The target is the CRISPR-associated endoribonuclease Cas2 from Archaea, and the binder is a nanobody, with each chain numbered sequentially from its first residue.

Target sequence: MYVIIVYDVNVERVNQVKKFLRRYLTWIQNSVFEGELSEADLEEVKLGLSDIIDGSEDMVVIYRLPSNRSLKKDVLGIDKSCSSEII

Starting binder sequence, the first reference: QVQLQESGGGLVQPGGSLRLSCAASGSVSGVIGMGWYRQAPGKQREPVAISFVGDIIWYAEPVKGRFTISRDNAQNKVYLQMNSLKPEDTAVYYCWLFQRKGLRESWGQGTQVTVSS

Here is the predicted structure of the unmutated complex.
């Protein structure tokens, strides 16, 4: 499946996130990676990112762009798009 | 904050065409993606066409070959050319914008597209 990963991560962790993602994906620009992943590789990426980021202040958004299915959005860390409560 | 203003919706016969436009204003910087979602009555809002940075364009399967997304980055505008419209395309169409800072999504108020004979 084709993915786009965008992150907003504290400066102390940003280089580690970048170094990790370069093992799987192509860097487009600051905080943005893209490429084709298997479902197994995507799960490895999610687990590895979860080990690196601080879930209380960092955020990662993963857009899954399947050619024959609806676009899906996964969020790791704090979901800043939720207005009802951060809560 | 970003304000999105859609235009170009309306009533059209099956097989007809419409061109939607969306202008972004305000704190428009670090744009990762712009595009269009739609919501038909009684259904969830769904993505239709999205233009991401790196010339990455995605279309929902039902609109491939009929709809074309384009951007004017200098004017912070996104367009959706909708051809060969079908009754199933009837929905409120929402402009969508995604920014790097805070991973912030912004939405327009929507424009109604109705395809009916």
């Amino acid at each position: 499946m084709y993915v786009i990963i965008v992150y907003d991560v504290n400066v102390e962790r940003v280089n580690q996130v970048k170094k990790f993602l370069r093992r799987y994906l192509t860097w487009i620009q600051n905080s943005v990676f893209e490429g084709e992943l298997s479902e197994a590789d995507l799960e490895e990426v999610k687990l590895g990112l979860s080990d690196i980021i601080d879930g209380s202040e960092d955020m990662v958004v993963i857009y899954r762009l399947p050619s024959n299915r609806s676009l899906k959005k996964d969020v790791l860390g704090i979901d800043k798009s939720c207005s009802s409560e951060i809560i | 904050q970003v304000q999105l203003q859609e235009s170009g919706g309306g009533l059209v016969q099956p097989g007809g065409s419409l061109r939607l436009s969306c202008a972004a204003s305000g704190s428009v910087s670090g744009v990762i993606g712009m595009g269009w979602y739609r919501q038909a009555p009684g259904k969830q809002r769904e993505p239709v066409a999205i233009s991401f940075v790196g010339d990455i364009i995605w279309y929902a399967e039902p609109v491939k070959g009929r709809f074309t997304i384009s951007r004017d980055n200098a004017q912070n505008k996104v367009y959706l050319q909708m051809n060969s419209l079908k009754p199933e395309d009837t929905a409120v169409y929402y402009c969508w914008l995604f920014q790097r800072k805070g991973l912030r999504e912004s939405w327009g108020q929507g424009t109604q597209v109705t395809v009916s004979s």

The structures and the binding outcomes reported here all come from computational prediction; none was measured in an experiment.

## Design 1: G to N at position 54 and R to L at position 100

The first design combined two substitutions, G to N at position 54 in CDR2 and R to L at position 100 in CDR3. As a result of this pair, predicted affinity toward the target was plainly gained, and the design became the new reference. The binder's G54 had made only slight contact with the target's I28, whereas N54 rested firmly against it. At position 100, both R and L contacted the target's S31. R100 had no acidic partner there, so removing its charge may have helped, but the pair alone could not divide the credit. The gain came despite the loss of a backbone hydrogen bond from the binder's G102 to the target's D8.

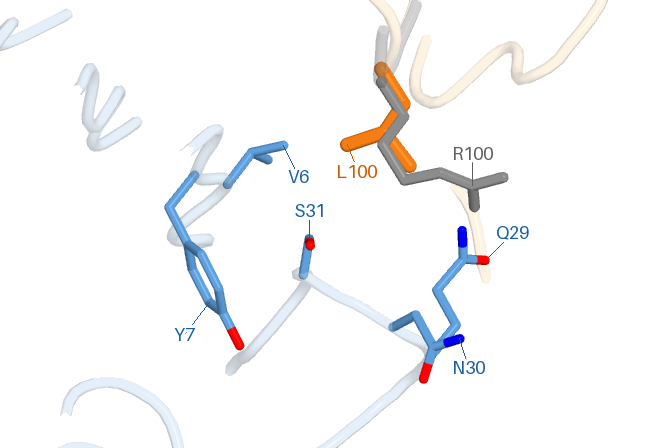
Close-up of R to L at position 100, with the old side chain in gray, the new one in orange and the target's V6, Y7, Q29, N30 and S31 in blue. The close-ups each come from a single predicted structure, whose polar contacts are dashed; only those that persist from model to model count as bonds in the text.

## Design 2: I to T at position 56 and L to Y at position 103

This design carried I to T at position 56 in CDR2 and L to Y at position 103 in CDR3. Under the two substitutions, predicted affinity for the target went down sharply, and the reference was retained. In the reference, I56 contacted the target's Y2, I4 and E34, while L103 sat among V6, Y7, D8, M59 and V61. The model could not place the new complex with confidence, so no replacement contacts could be read. Both changes introduced a hydroxyl group into largely nonpolar contacts, a plausible but unseparated cause.

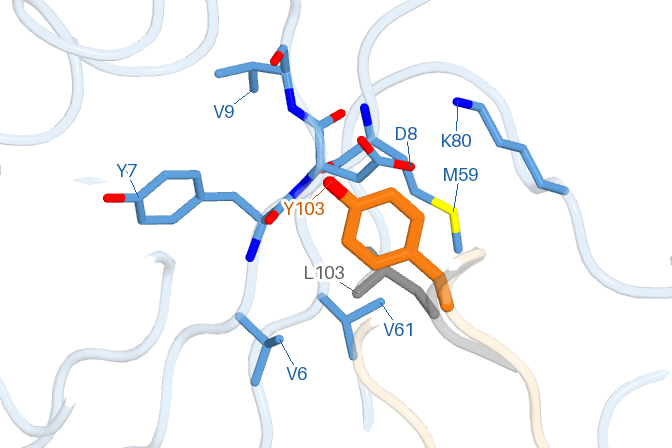
Close-up of L to Y at position 103, laid onto the earlier design's pose, with the target's V6, Y7, D8, V9, M59, V61 and K80.

## Design 3: G to Q at position 102 and L to M at position 103

Two neighboring CDR3 residues were changed here, G to Q at position 102 and L to M at position 103. The predicted binding outcome, with the reference as the point of comparison, was a large loss, and neither substitution was kept. G102 had made light contact with the target's D8, M59 and K80, beside the broader contacts of L103. No reliable placement was obtained for the variant. The larger, polar Q may have been hard to fit where G had been, but the effect of M103 could not be separated from it.

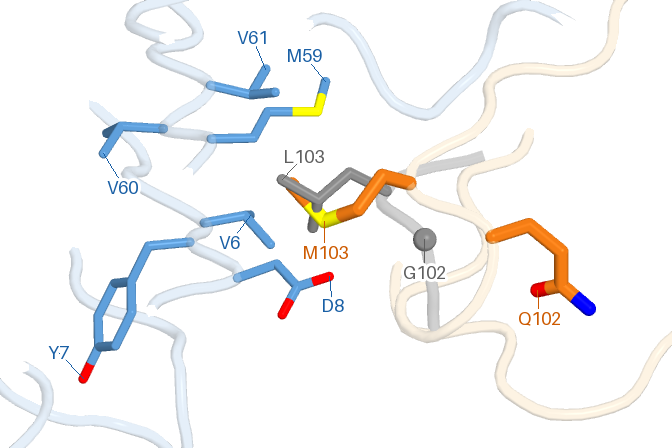
Close-up of L to M at position 103 and G to Q at position 102, with the target's V6, Y7, D8, M59, V60 and V61.

## Design 4: I to W at position 32 and W to Y at position 96

This design paired I to W at position 32 in CDR1 with W to Y at position 96 in CDR3. As a result, predicted affinity toward the target was heavily lost, and the reference stood. I32 had lightly touched the target's V6, Q29 and V32, and W96 had rested against Y63. Neither new side chain could be assigned contacts, because the predicted complex was too uncertain. One substitution enlarged a side chain and the other reduced one; either change in size may have contributed.

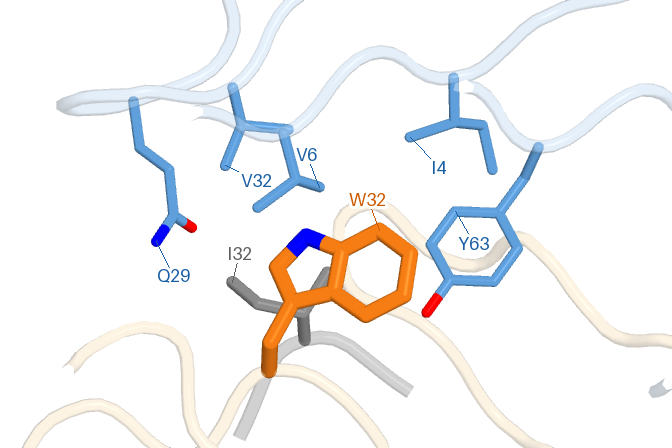
Close-up of I to W at position 32, with the target's I4, V6, Q29, V32 and Y63.

## Design 5: I to L at position 56 and G to V at position 102

The substitutions were I to L at position 56 in CDR2 and G to V at position 102 in CDR3. Under this combination, predicted affinity for the target fell by a large margin, and the reference was unchanged. I56 had contacted the target's Y2, I4 and E34, and G102 had lightly touched D8, M59 and K80. The variant gave no dependable pose. L56 preserved the nonpolar character of I56, so polarity cannot explain the result; the added bulk of V102 is one possible reason, although the pair leaves this open.

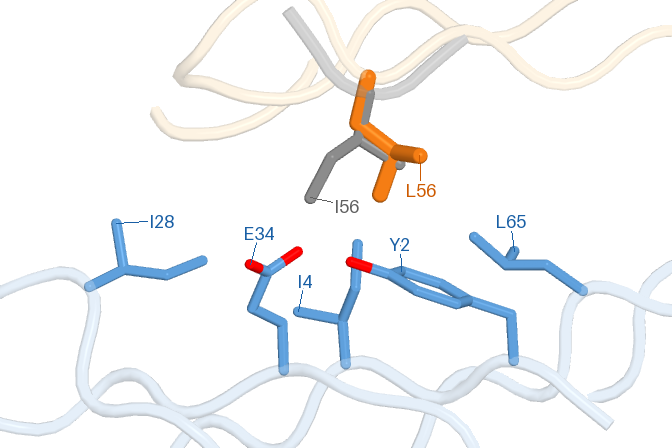
Close-up of I to L at position 56, laid onto the earlier design's pose, with the target's Y2, I4, I28, E34 and L65.

## Design 6: W to F at position 96

A single substitution was made in CDR3, W to F at position 96. The predicted binding outcome, measured against the reference, was a plain loss, and W96 was retained. W96 had rested against the target's Y63, an aromatic residue. F96 held no steady contact with the target. Although F is also aromatic, it is smaller than W, and the lost reach probably accounts for the missing contact.

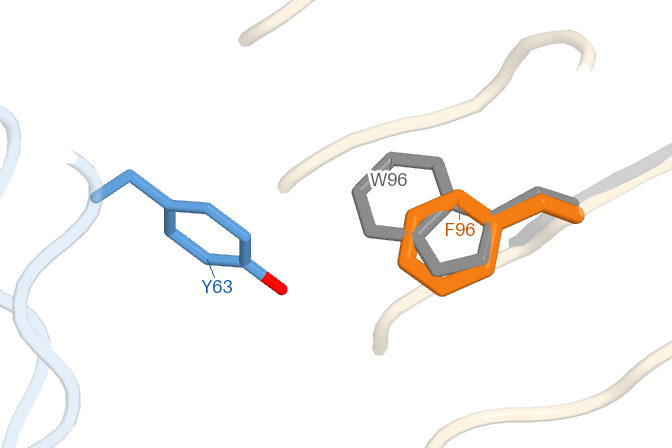
Close-up of W to F at position 96, with the target's Y63.

## Design 7: L to I at position 103

This design tested L to I at position 103 in CDR3, with no other change. As a result of the substitution, predicted affinity toward the target was lost by a wide margin, and L103 stayed in the reference. L103 had contacted the target's V6, Y7, D8, M59 and V61. The complex with I103 was not confidently modelled. L and I are both nonpolar and equal in atom count, which suggests that side-chain shape, and not only hydrophobicity, mattered at this position.

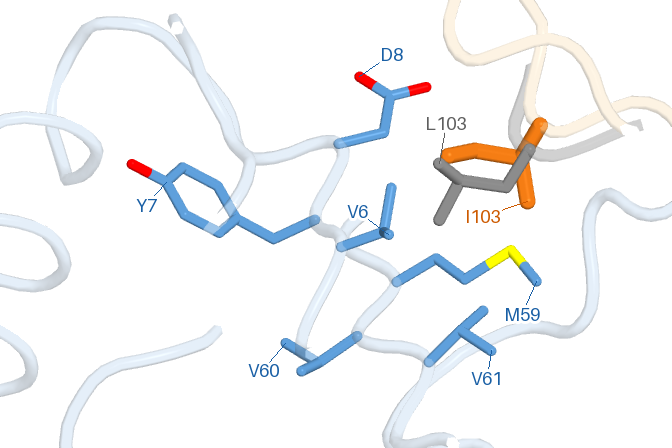
Close-up of L to I at position 103, with the target's V6, Y7, D8, M59, V60 and V61.

## Design 8: V to L at position 53

The only substitution was V to L at position 53 in CDR2. Under it, predicted affinity for the target went down steeply, and the reference kept V53. The V53 side chain had contacted the target's I28; L53 contacted Q29 instead. The longer side chain thus exchanged a nonpolar neighbor for a polar one, which may have been unfavorable, though so small a shift does not readily explain so large a loss.

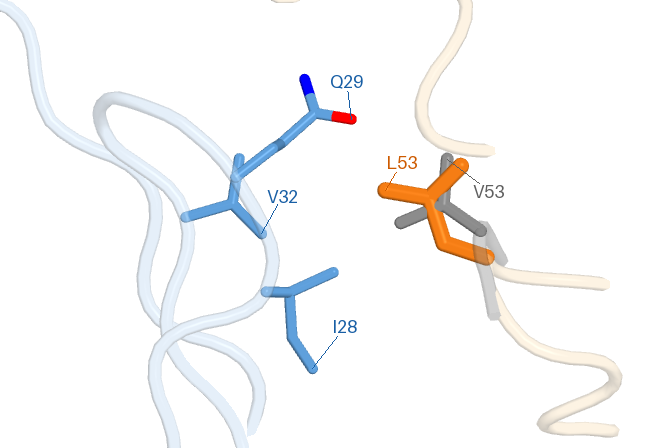
Close-up of V to L at position 53, with the target's I28, Q29 and V32.

## Design 9: F to Y at position 52

Here F was changed to Y at position 52 in CDR2. The predicted binding outcome, relative to the reference, was a large loss, and the substitution was not carried forward. F52 had lain against the target's I4, Y63, L65 and L71, a mostly nonpolar group. The model did not settle on a trustworthy placement for Y52. The two side chains differ by one hydroxyl group, so the added polarity was probably poorly suited to these neighbors.

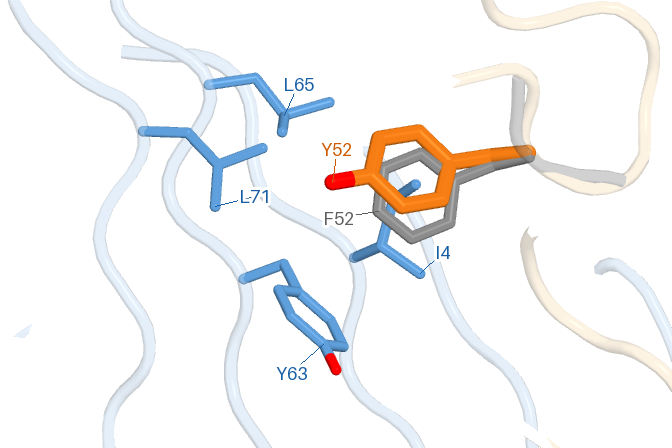
Close-up of F to Y at position 52, laid onto the earlier design's pose, with the target's I4, Y63, L65 and L71.

## Design 10: F to W at position 98

This design carried F to W at position 98 in CDR3. As a result, predicted affinity toward the target was lost to a large degree, and F98 was kept. Both F98 and W98 contacted the target's V6, V61 and Y63, and the binder's E105 even gained a hydrogen bond to Y63. The listed contacts therefore do not explain the decline. The greater size of W may have been costly in a way they do not show.

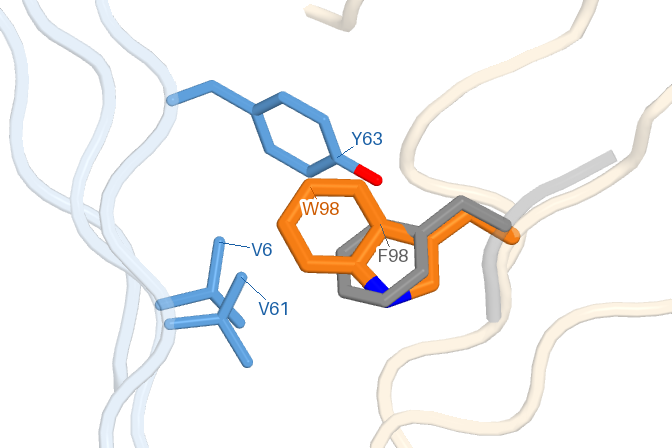
Close-up of F to W at position 98, with the target's V6, V61 and Y63.

## Design 11: N to G at position 54

The substitution was N to G at position 54 in CDR2, which restored the starting residue while leaving L100 in place. Under this change, predicted affinity for the target went up plainly, and the design became the new reference. N54 had rested against the target's I28; G54 only grazed I28 and E34, and V53 also lost its firmer contact with I28. Elsewhere, the binder's L103 regained contact with V60, and E105 formed a hydrogen bond to Y63. These gains may have outweighed the weaker contacts in CDR2.

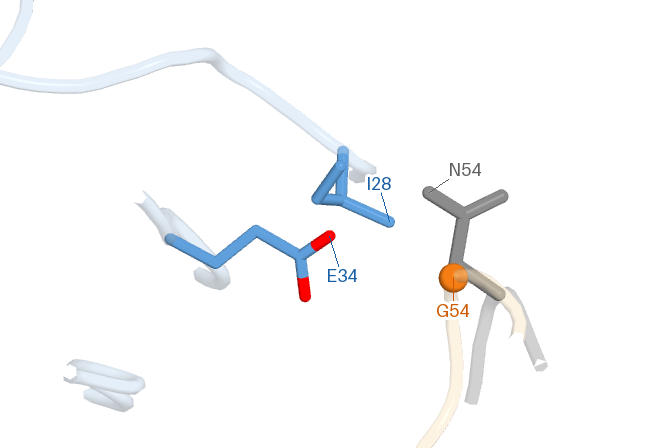
Close-up of N to G at position 54, with the target's I28 and E34.

## Design 12: I to H at position 56 and L to Y at position 100

This design joined I to H at position 56 in CDR2 with L to Y at position 100 in CDR3. The predicted binding outcome, set against the reference, was a large loss, and both original residues were retained. H56 formed hydrogen bonds to the target's Y2 and E34 but no longer contacted I4. Y100 moved from S31 to N30. The binder also lost W58's hydrogen bond to the backbone of P66, and E105's to Y63. The new polar contacts evidently did not compensate in the model, though the two substitutions remain entangled.

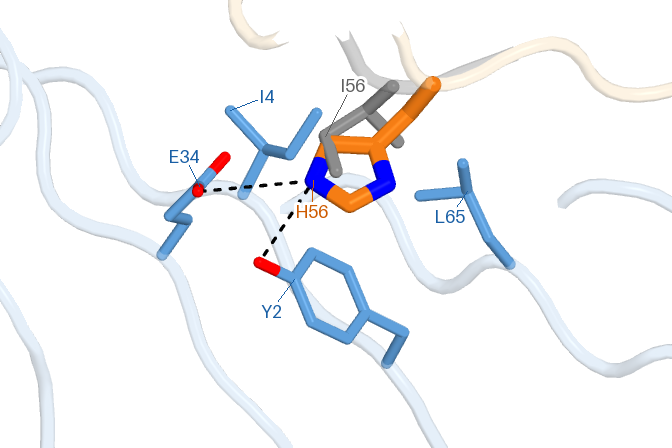
Close-up of I to H at position 56, with the target's Y2, I4, E34 and L65.

## Design 13: F to G at position 52

At position 52 in CDR2, F was replaced by G. As a result of this substitution, predicted affinity toward the target was severely lost, and F52 remained in the reference. F52 had contacted the target's I4, Y63, L65 and L71. G has no side chain with which to cover them, and no confident complex was predicted. Loss of that nonpolar surface is the likely reason.

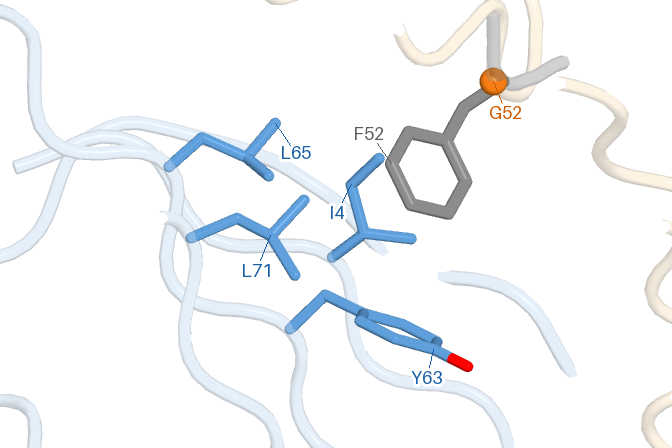
Close-up of F to G at position 52, laid onto the earlier design's pose, with the target's I4, Y63, L65 and L71.

## Design 14: I to R at position 56 and L to F at position 100

The two substitutions were I to R at position 56 in CDR2 and L to F at position 100 in CDR3. Under the pair, predicted affinity for the target dropped greatly, and the reference was not replaced. R56 hydrogen-bonded to the target's Y2 and rested against it, but the contacts with I4 and E34 disappeared. F100 kept S31 and added N30. W58 again lost its hydrogen bond to the backbone of P66. Placing a charged side chain where I56 had met I4 may have been unfavorable, but F100 could also have contributed.

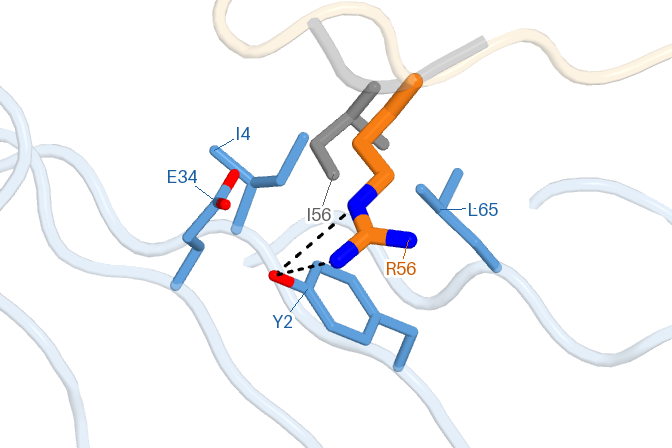
Close-up of I to R at position 56, with the target's Y2, I4, E34 and L65.

## Design 15: L to K at position 103

This design changed L to K at position 103 in CDR3. The predicted binding outcome, compared with the reference, was a large loss, and L103 was kept. L103 now contacted the target's V6, Y7, D8, M59, V60 and V61. With K103, the model found no pose it could support. Although D8 is acidic, most of the surrounding residues are nonpolar, and a positive charge was probably ill suited to them.

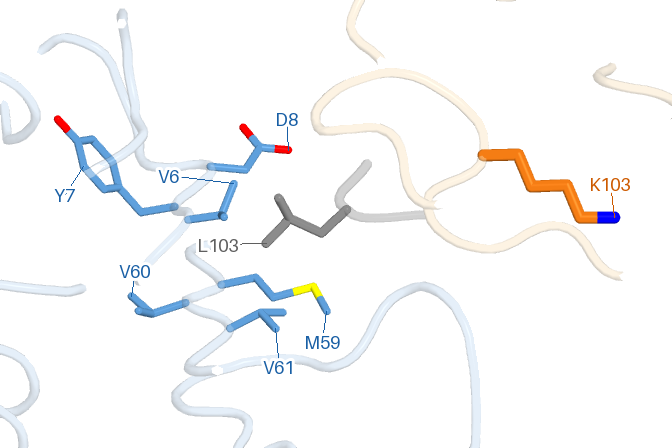
Close-up of L to K at position 103, laid onto the earlier design's pose, with the target's V6, Y7, D8, M59, V60 and V61.

## Design 16: V to L at position 53

V to L at position 53 in CDR2 was examined again, this time with G at position 54. As a result of the substitution, predicted affinity toward the target was again lost by a large margin, and V53 stayed. Both side chains made only light contact with the target's I28, Q29 and V32, and L53 no longer reached E34. Other binder contacts also disappeared: F52 with L71, L103 with V60, and E105's hydrogen bond to Y63. The extra bulk of L may have disturbed the wider fit.

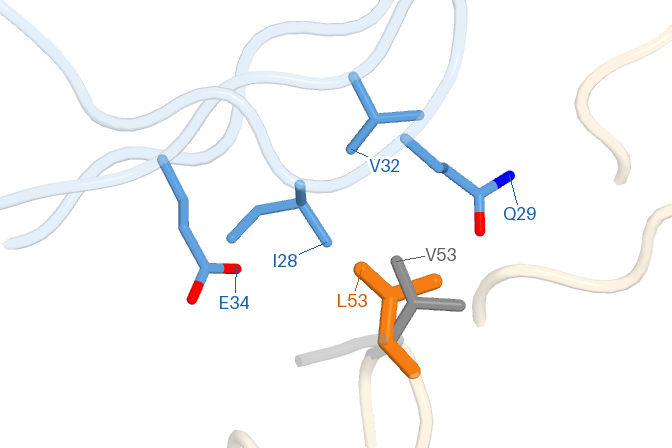
Close-up of V to L at position 53 beside G54, with the target's I28, Q29, V32 and E34.

## Design 17: V to I at position 53 and L to V at position 100

This design combined V to I at position 53 in CDR2 with L to V at position 100 in CDR3. Under these substitutions, predicted affinity for the target went down markedly, and the reference was left as it was. I53 contacted the target's I28 and Q29 more firmly than V53 had. V100 left S31 for V6, and E105's hydrogen bond to Y63 was lost. Closer contact at position 53 was therefore not enough, and the separate effects could not be assigned.

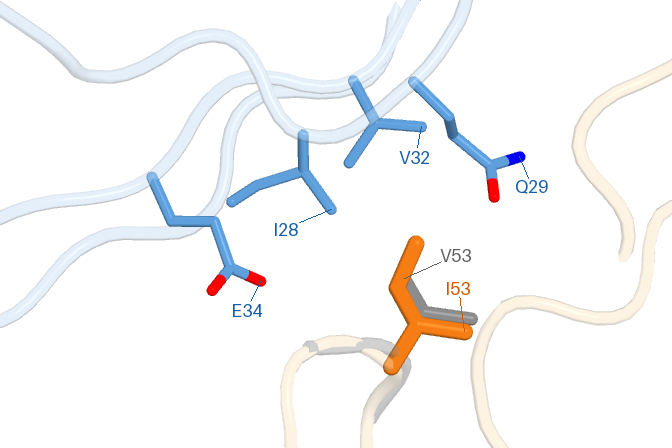
Close-up of V to I at position 53, with the target's I28, Q29, V32 and E34.

## Design 18: L to Y at position 103

The substitution was L to Y at position 103 in CDR3, now without a change at position 56. The predicted binding outcome, judged against the reference, was a large loss, and L103 was retained. L103 had contacted the target's V6, Y7, D8, M59, V60 and V61, whereas Y103 yielded no confidently placed complex. The larger side chain with its polar hydroxyl probably did not suit this mostly nonpolar setting.

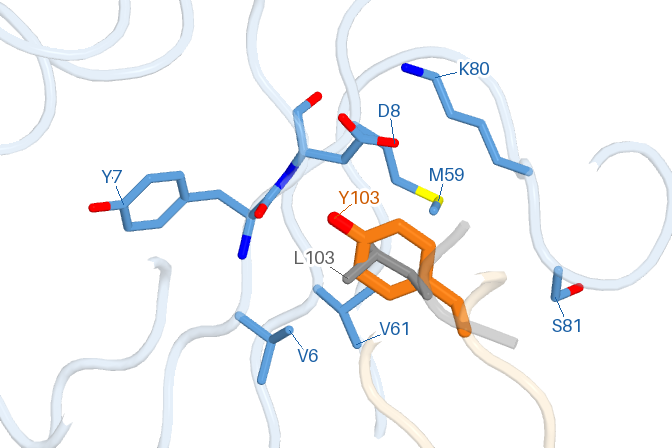
Close-up of L to Y at position 103, with the target's V6, Y7, D8, M59, V61, K80 and S81.

## Final design

The best design overall was the reference set by design 11. It differed from the starting binder only by R to L at position 100, and its predicted affinity was far higher. Confidence in its modelled interface was moderate.

Final binder sequence: QVQLQESGGGLVQPGGSLRLSCAASGSVSGVIGMGWYRQAPGKQREPVAISFVGDIIWYAEPVKGRFTISRDNAQNKVYLQMNSLKPEDTAVYYCWLFQLKGLRESWGQGTQVTVSS

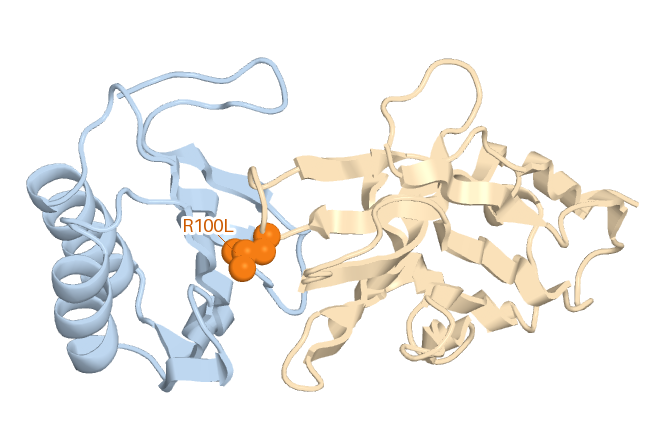
The whole final complex, with the target in pale blue, the binder in pale orange and the side chain that differs from the start, L100, as orange spheres.

## What this target favored in a binder

The predictions favored a nonpolar core in the binder. L103 was central, contacting the target from V6 to D8 and from M59 to V61; I, K and Y each failed there alone, so a nonpolar side chain was not sufficient without the right shape. F52 suited I4, Y63, L65 and L71, where both an added hydroxyl and removal of the side chain were costly. F98 and W96 served the area around Y63, and exchanging one aromatic residue for another was unfavorable at either position.

At the edge, V53 was preferred to L in two backgrounds. G54 was preferred to N once L100 was present, and L100 was strongly preferred to R. The losses with Y, F or V at position 100 came alongside other substitutions and remain less certain. The same doubt applies to I56, where T, L, H and R were tried only in pairs, and to I32 and G102. Keeping these residues is the cautious choice.

Polar support came from W58 to the backbone of P66, K64 to the backbone of S67, and E105 to K73 and Y63. The predictions favored preserving these contacts while avoiding charge or added polarity in the nonpolar core, and avoiding extra bulk at positions 53 and 98.